The target was a galectin from Oryzias: MAPSMAIQNMSFRLGQSMAIVGTIKPDAANFSVNIGNNDQNIALHLNPRFDAFGERDTIVCNSQQQGMWQQEVRPGGFCFFRGENFKIIIKLTSTGFVVTLPNGSKICFPNRFNSDKYSFFRFDGDVRIKSFEIY

The starting antibody Fv, numbered sequentially along each chain, was: VH: EVKLDETGGGLVQPGRPMKLSCVASGFDFSKFNMNWVRQSPEKGLEWVAQILQKNNKYETYYSDSVKGRFTISRDDSKSSVYLQMNNLRAEDMGIYYCTSYENFIFYWGQGTLVTVSA VL: DVVMTQTPLSLPVSLGDQASISCRSSQSLLQPYRGNMVHWYLQKPGQSPKLLIYKASERFSGVPDRFSGSGSGTDFTLKISRVEAEDLGVYFCSQVAYFPPTFGGGTKLEIK

Predicted complex (target, then binder):
Amino acid sequence: MAPSMAIQNMSFRLGQSMAIVGTIKPDAANFSVNIGNNDQNIALHLNPRFDAFGERDTIVCNSQQQGMWQQEVRPGGFCFFRGENFKIIIKLTSTGFVVTLPNGSKICFPNRFNSDKYSFFRFDGDVRIKSFEIY
Amino acid sequence: EVKLDETGGGLVQPGRPMKLSCVASGFDFSKFNMNWVRQSPEKGLEWVAQILQKNNKYETYYSDSVKGRFTISRDDSKSSVYLQMNNLRAEDMGIYYCTSYENFIFYWGQGTLVTVSA
Amino acid sequence: DVVMTQTPLSLPVSLGDQASISCRSSQSLLQPYRGNMVHWYLQKPGQSPKLLIYKASERFSGVPDRFSGSGSGTDFTLKISRVEAEDLGVYFCSQVAYFPPTFGGGTKLEIK
Repeated sequence: MAPSMAIQNMSFRLGQSMAIVGTIKPDAANFSVNIGNNDQNIALHLNPRFDAFGERDTIVCNSQQQGMWQQEVRPGGFCFFRGENFKIIIKLTSTGFVVTLPNGSKICFPNRFNSDKYSFFRFDGDVRIKSFEIY
Repeated sequence: EVKLDETGGGLVQPGRPMKLSCVASGFDFSKFNMNWVRQSPEKGLEWVAQILQKNNKYETYYSDSVKGRFTISRDDSKSSVYLQMNNLRAEDMGIYYCTSYENFIFYWGQGTLVTVSA
Repeated sequence: DVVMTQTPLSLPVSLGDQASISCRSSQSLLQPYRGNMVHWYLQKPGQSPKLLIYKASERFSGVPDRFSGSGSGTDFTLKISRVEAEDLGVYFCSQVAYFPPTFGGGTKLEIK
């Protein structure tokens, strides 16, 4: 699977937020937002699934360490629609990643690597990214 | 040359504790995640525990079979990793290897034997 | 956890024979752009496991070319074209696609 977009020269630090704006393809099966150290070490894999991997309208979160996928978490709150724009905000906090979904609800995923900084970002699947901002 | 040297095995009664040690050399220890893997005739090779490197603040992971009973720890100044095993059971018996995993490769020590017998 | 099923458990051979060892996983180990995350090791008595083949088919440095690996997804094979005395021991497959790493039960390669 080829990544849709990767970013490597920015830092996402404890206390900062990341805002991602994009458009979901009309026939989307899934997409993912990935935050980590490199393409083998992903601290947050945020994967909304419309109809993929045996799942429908489900958010799956995971981490990947040295190329090995860890335990999946399904926090609920799927609020993505094919063909529409979306905005996701992700904050790195002392307890982990706090993800604000397009409808304003929040989900959480632990910072399993316990790093204060991540510098690798990748967006995969059936989206077009319109803007990306760390503040 | 990478070397991993396990010590501390021996005979122990069920329910009693035991602590394993591993001294590493030949690489920059503080930059590597460390693991314990055990080998028994019944279950073969099983991953037991992992402790992440300094940059990941030494986070730990355990197999379900040992969670709550075993504690992995490390001392980077001594290039050492430890496994504190509490409430030992017959199913914990086997050879315990100190291992490191990097770039598709497990690096293994020679192992230390843990025998659990009444 | 991913279950690795290895066959046979014991493989008696004569020196010079071809040997074939199978490993099957409970789910696909093929990862995009990384390949099949399966490795093969040889453990001789009193020794730690030594890497032979990584990513299903890549021979590790210094491993003789009589060793070859093949397979994809869930089915993997290690072949030895002409068994030599130093090849005797226990062979293990290992998956590193999903945490925690898991291992096959081993195949003892021994003289008839």

All structures and binding outcomes here were predicted, not measured.

The first mutant carried VH Phe32His, at a CDR-H1 position with no consistent target contact. It was predicted to grip the target about as firmly as the start. The histidine made no lasting contact either, which probably explains the tolerance. The starting Fv remained the working design.

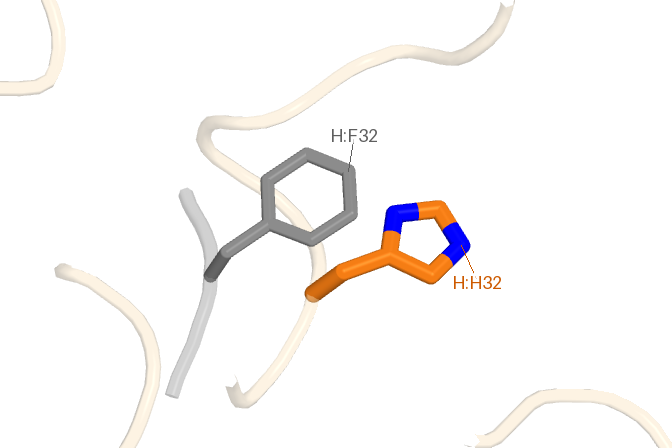
VH Phe32His is shown with the old side chain gray and the new orange; target residues, blue in other close-ups, are too distant to appear. Only one of the repeated predictions is pictured each time, with dashes for its possible hydrogen bonds; the description keeps to bonds found in a majority of the models.

The next mutant combined VH Lys57His/Glu102His with VL Tyr98Asp. VH Lys57 had lain against target Asn114 and formed a salt bridge with Asp116, VH Glu102 had grazed target Gln66, and VL Tyr98 had rested on target Trp69. Predicted binding got far worse, and no reliable pose emerged. Losing both a charge pair and an aromatic contact was a plausible cause.

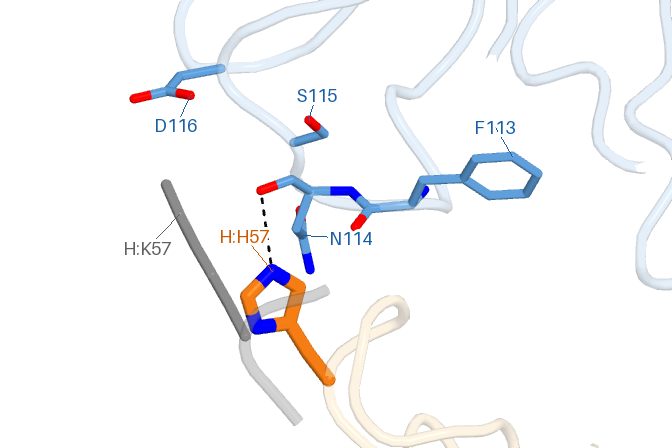
VH Lys57His is shown with target Phe113, Asn114, Ser115 and Asp116.

VH Gln50Leu with VL Tyr98Trp/Pro101Gly replaced, respectively, a hydrogen-bond partner of target Gln65 and the CDR-L3 residues against target Trp69 and Met68. These mutations made the Fv bind worse in the prediction. VL Trp98 kept the Trp69 contact and reached target Glu72, but VH Leu50 met Gln65 without a hydrogen bond, and VL Gly101 hardly reached Met68. The losses may have outweighed the larger ring.

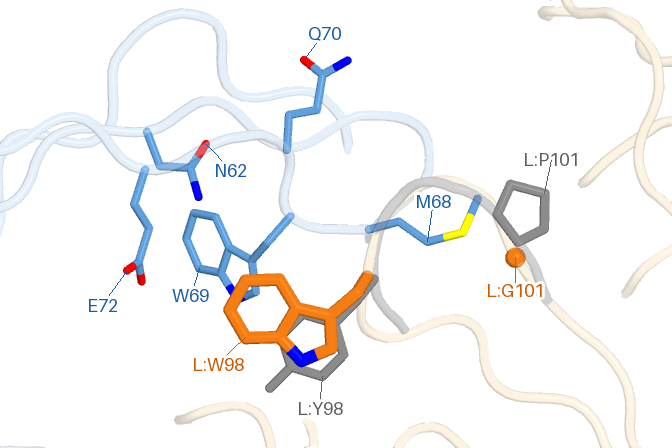
VL Tyr98Trp/Pro101Gly is shown with target Met68, Trp69 and Glu72.

VH Tyr101Glu with VL Tyr98Pro/Phe99Gln exchanged three aromatic residues. VH Tyr101 had covered target Gln66 and Met68, and VL Tyr98 target Trp69, while VL Phe99 had touched target Met68 and Gln70 and paired its backbone with Trp69. The predicted result: a much worse binder. It could not be placed with confidence, perhaps because too little nonpolar surface remained to cover Met68 and Trp69.

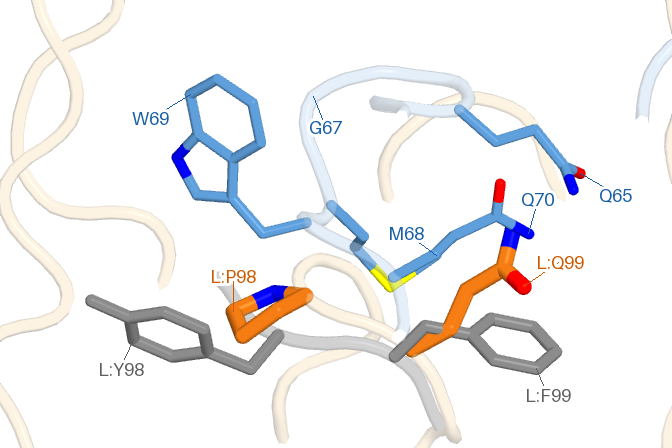
VL Tyr98Pro/Phe99Gln is laid onto the earlier pose, beside target Met68, Trp69 and Gln70.

VH Asn33Thr/Gln50Tyr came with VL Arg34Gln. VH Asn33 had hydrogen-bonded to target Gln65 and Gln66, and VH Gln50 to Gln65. VL Arg34 had bonded to target Gln64 and the Asp39 and Gly67 backbones, and leaned on Gln40. This mutant was predicted to grip more firmly and became the working design. VH Thr33 kept the Gln66 bond, VH Tyr50 bridged target Gln65 and Gln70, and VL Gln34 kept the Asp39 bond. VL Tyr33 also gained contacts with target Arg122 and Asp124. Any of these changes could have contributed.

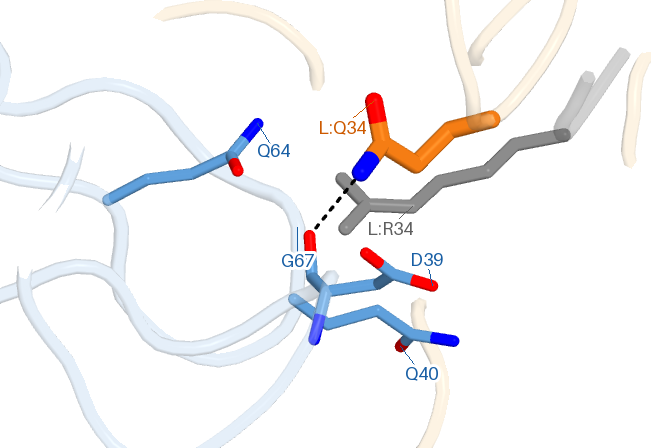
VL Arg34Gln is shown with target Asp39, Gln40, Gln64 and Gly67.

VL Gln31Phe/Phe99Asn altered two hydrogen-bond partners of target Trp69, the second of which also lay against Gln70. Modelled binding got much worse, with no dependable pose. Phenylalanine cannot reproduce an amide's hydrogen bond, and asparagine offers little packing surface, so either mutation might have been responsible.

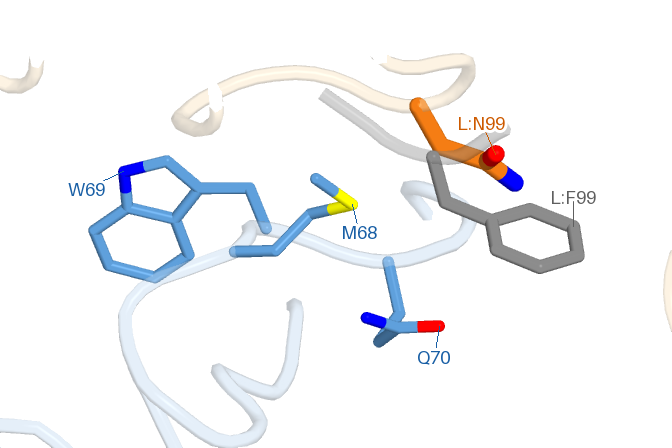
VL Phe99Asn is shown with target Met68, Trp69 and Gln70.

VH Thr33Asn restored the original residue where threonine had bonded to target Gln66. The reversion weakened predicted binding, so threonine stayed. Asparagine still bonded to Gln66, but VH Phe104 lost its contact with target Gln40, and VL Tyr33 its bond to target Asp124. The cost therefore seemed to arise elsewhere in the interface.

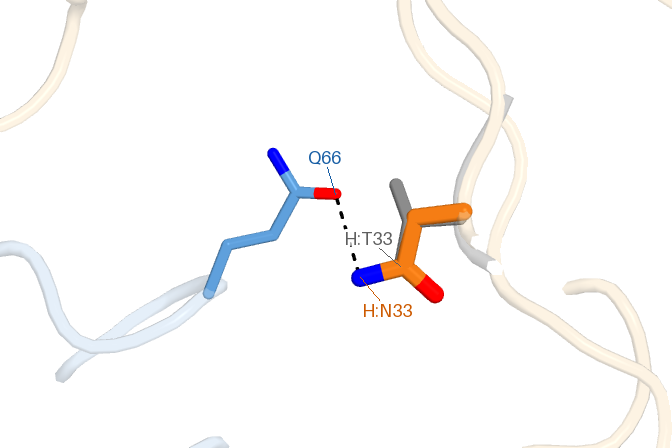
VH Thr33Asn is shown with target Gln66, the old binder laid onto the new pose.

VH Tyr50Ala/Tyr101Arg replaced one tyrosine bonded to target Gln65 and Gln70 and another lying over target Gln66 and Met68. The computed outcome: a far worse binder, without a credible pose. Alanine probably left a gap, and flexible, charged arginine may have been a poor substitute for a ring.

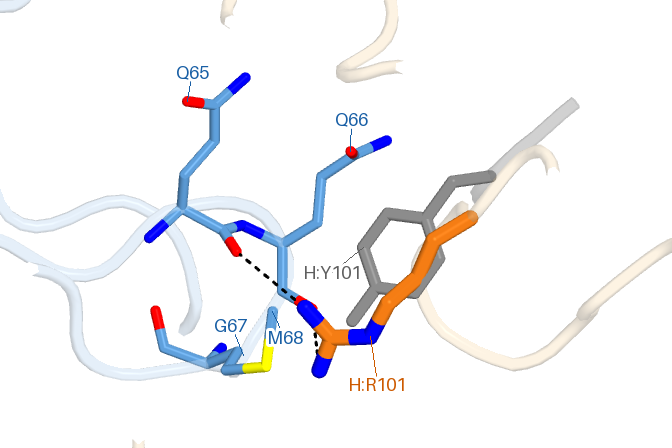
VH Tyr101Arg is shown with target Gln65, Gln66, Gly67 and Met68.

VH Tyr50Asn with VL Gln31Leu changed the same partner of target Gln65 and Gln70, along with the glutamine bonded to target Trp69. This Fv was predicted to hold the target far less firmly. VH Asn50 made no stable contact, probably being too short, while VL Leu31 touched Trp69 but could not hydrogen-bond through its side chain.

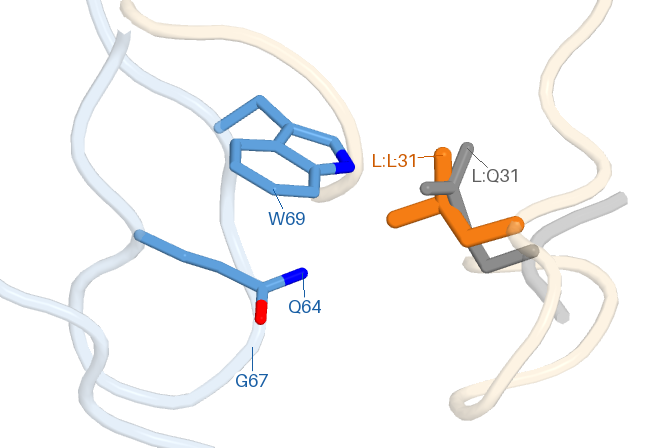
VL Gln31Leu is shown with target Gln64, Gly67 and Trp69.

VH Asn55Ser was paired with VL Gln34Phe. The asparagine had only brushed target Phe113, and the glutamine had bonded to the backbone of target Asp39. Predicted binding improved, and both mutations entered the working design. VH Ser55 just reached target Ser115, whereas VL Phe34 lay against target Asp39 and Gln40, and VL Val96 gained contact with target Met68. Added packing was a plausible reason, although the mutations were not tested separately.

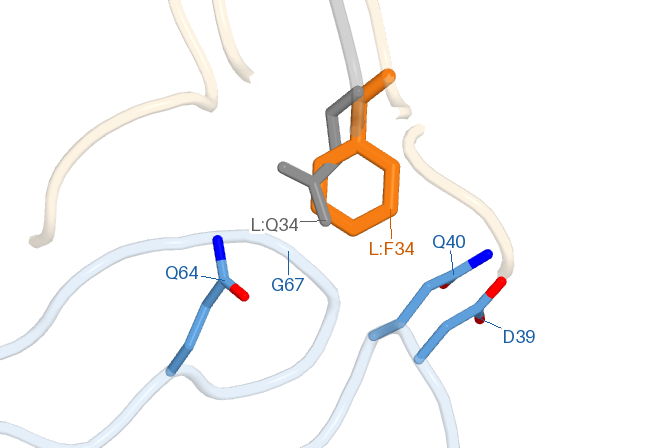
VL Gln34Phe is shown with target Asp39, Gln40, Gln64 and Gly67.

In VH Glu102Lys with VL Tyr33Pro, the glutamate had lacked a steady partner, but the tyrosine had sat against target Met1, Arg122 and Asp124, bonding to the last. The pair made the Fv bind far worse in the model, leaving its placement uncertain. Proline may have both removed those contacts and distorted CDR-L1, though the charge reversal could also have mattered.

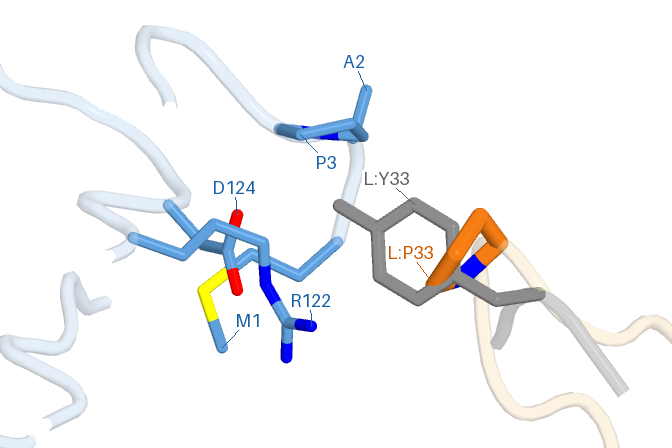
VL Tyr33Pro is shown with target Met1, Pro3, Arg122 and Asp124.

VH Tyr50Lys with VL Phe99Ala replaced a tyrosine bonded to target Gln65 and a ring resting on target Gln70. The prediction: a much poorer binder. No trustworthy pose was available, but a charge within the interface and the loss of aromatic packing were both possible causes.

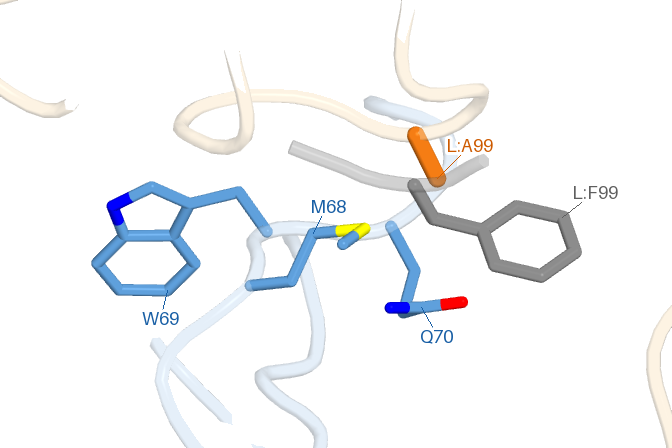
VL Phe99Ala is shown with target Met68, Trp69 and Gln70.

VH Tyr50Gln/Glu59Ser with VL Pro101Ile changed the hydrogen-bond partners of target Gln65 and Asn114, and a proline against target Met68. The resulting Fv was predicted to grip more firmly and became the working design. VH Gln50 and Ser59 preserved those bonds, VL Ile101 only skimmed Met68, and VH Thr33 lost its bond to target Gln66. These contacts did not explain the gain.

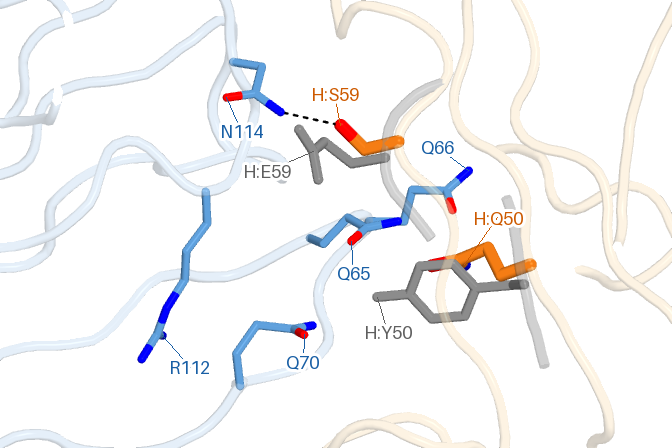
VH Tyr50Gln/Glu59Ser is shown with target Gln65, Gln70, Arg112 and Asn114.

VH Tyr101Met changed only the CDR-H3 residue that covered target Gln66 and Met68 and bonded to Gln66 through its backbone. Computed binding got far worse, and no convincing pose remained. This mutant isolated the tyrosine's importance and suggested that a flexible hydrophobic chain could not stand in for its flat, hydroxyl-bearing ring.

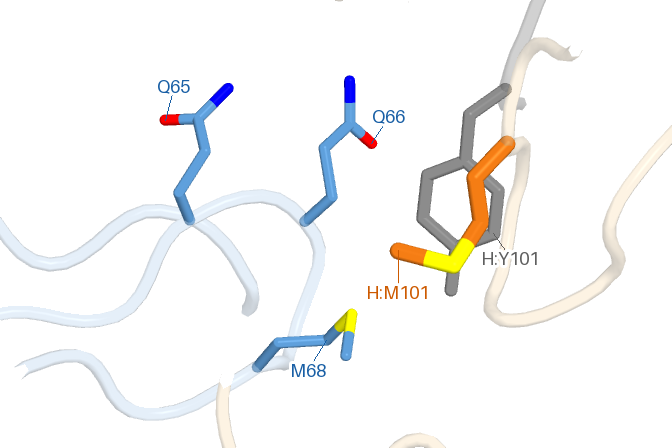
VH Tyr101Met is shown with target Gln65, Gln66 and Met68.

VH Asn56Phe/Tyr101Glu came with VL Tyr33Ala. VH Asn56 had bonded to the backbone of target Phe113, VH Tyr101 had covered target Gln66 and Met68, and VL Tyr33 had touched target Met1, Pro3, Arg122 and Asp124. Together the mutations greatly weakened predicted binding. The pose was unresolved, but losing VH Tyr101 may have been enough by itself.

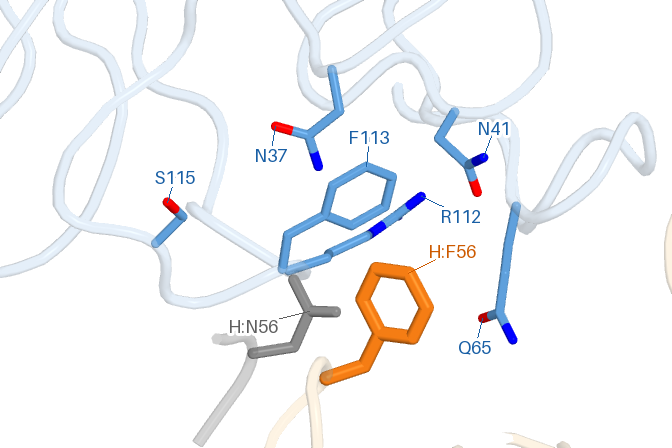
VH Asn56Phe is shown with target Arg112, Phe113 and Ser115.

VH Thr33Asn was then tried again, now that the threonine only grazed target Gln65 and Gln66. The predicted result: a better binder, adopted as the working design. Asparagine bonded to Gln66, as did VH Glu102, and VL Phe99 gained contact with target Met68. The same mutation had hurt alongside VH Tyr50 but helped alongside VH Gln50. The two positions may therefore be coupled, although other residues had also changed in between.

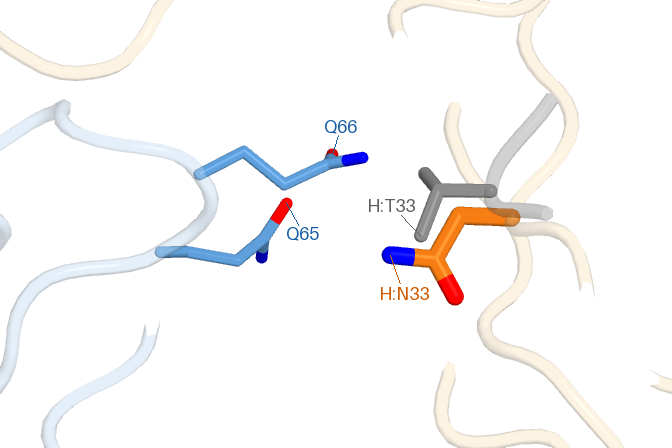
VH Thr33Asn is shown with target Gln65 and Gln66.

VH Ser55Asn/Phe104Leu was combined with VL Gln31Tyr. The serine had brushed target Asn114 and Ser115, the phenylalanine had rested on target Gln40, and the glutamine had bonded to target Trp69. This mutant was predicted to grip far less firmly. VL Tyr31 lay against Trp69 and bonded to target Asn62 and Glu72, but the Fv shifted. VH Leu104 had no steady contact, and VH Gln50, Lys57 and Tyr61 lost their links to target Gln65, Asp116 and Arg112. The local gains apparently came at the expense of the VH interface.

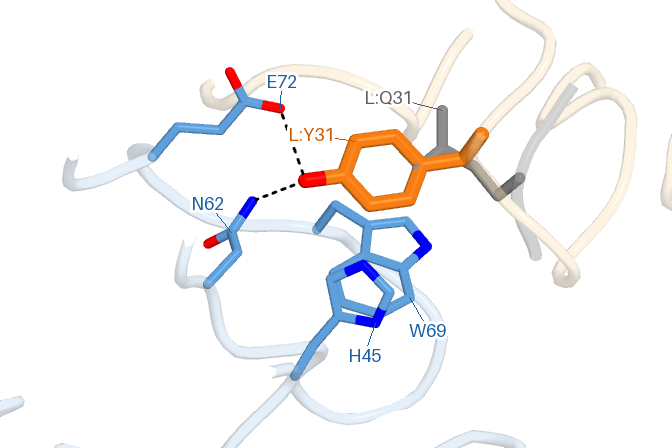
VL Gln31Tyr is shown with target Asn62, Trp69 and Glu72, the old binder laid onto the new pose.

The best design was thus the one reached by the second VH Thr33Asn reversion. It differed from the start by VH Asn55Ser/Glu59Ser and VL Arg34Phe/Pro101Ile, and was predicted to bind far better, with a confidently modelled interface.

Its sequence was: VH: EVKLDETGGGLVQPGRPMKLSCVASGFDFSKFNMNWVRQSPEKGLEWVAQILQKSNKYSTYYSDSVKGRFTISRDDSKSSVYLQMNNLRAEDMGIYYCTSYENFIFYWGQGTLVTVSA VL: DVVMTQTPLSLPVSLGDQASISCRSSQSLLQPYFGNMVHWYLQKPGQSPKLLIYKASERFSGVPDRFSGSGSGTDFTLKISRVEAEDLGVYFCSQVAYFPITFGGGTKLEIK

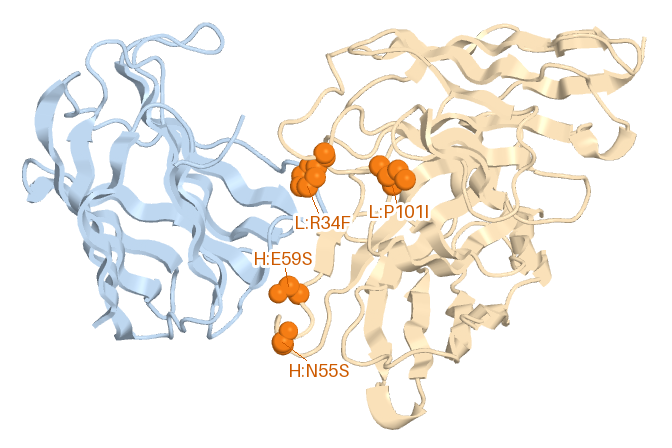
The final complex is shown with the target pale blue, the binder pale orange and side chains that differ from the start as orange spheres.

The predictions favored aromatic cover for the target stretch from Gln66 to Gln70. The clearest case was VH Tyr101, while support for VL Tyr98 and Phe99 came only from combined mutants. On similarly shared evidence, they favored VL Tyr33 against the target's N terminus, Arg122 and Asp124, and VL Phe34 and VH Phe104 against target Gln40.

Around these rings, the models preferred neutral hydrogen-bonding side chains of sufficient reach: glutamine or tyrosine at VH 50 for target Gln65, glutamine at VL 31 for target Trp69, and asparagine or threonine at VH 33, depending on the background, for target Gln66. The best design also held target Arg112 to Asp116 through VH Asn56, Lys57, Ser59 and Tyr61. The predictions disfavored mutants that replaced interface rings with small, flexible or charged residues, apart from the return to glutamine at VH 50. They also disfavored those that put hydrophobic residues at VH 50 or VL 31, or gained local contacts while displacing the rest of the interface.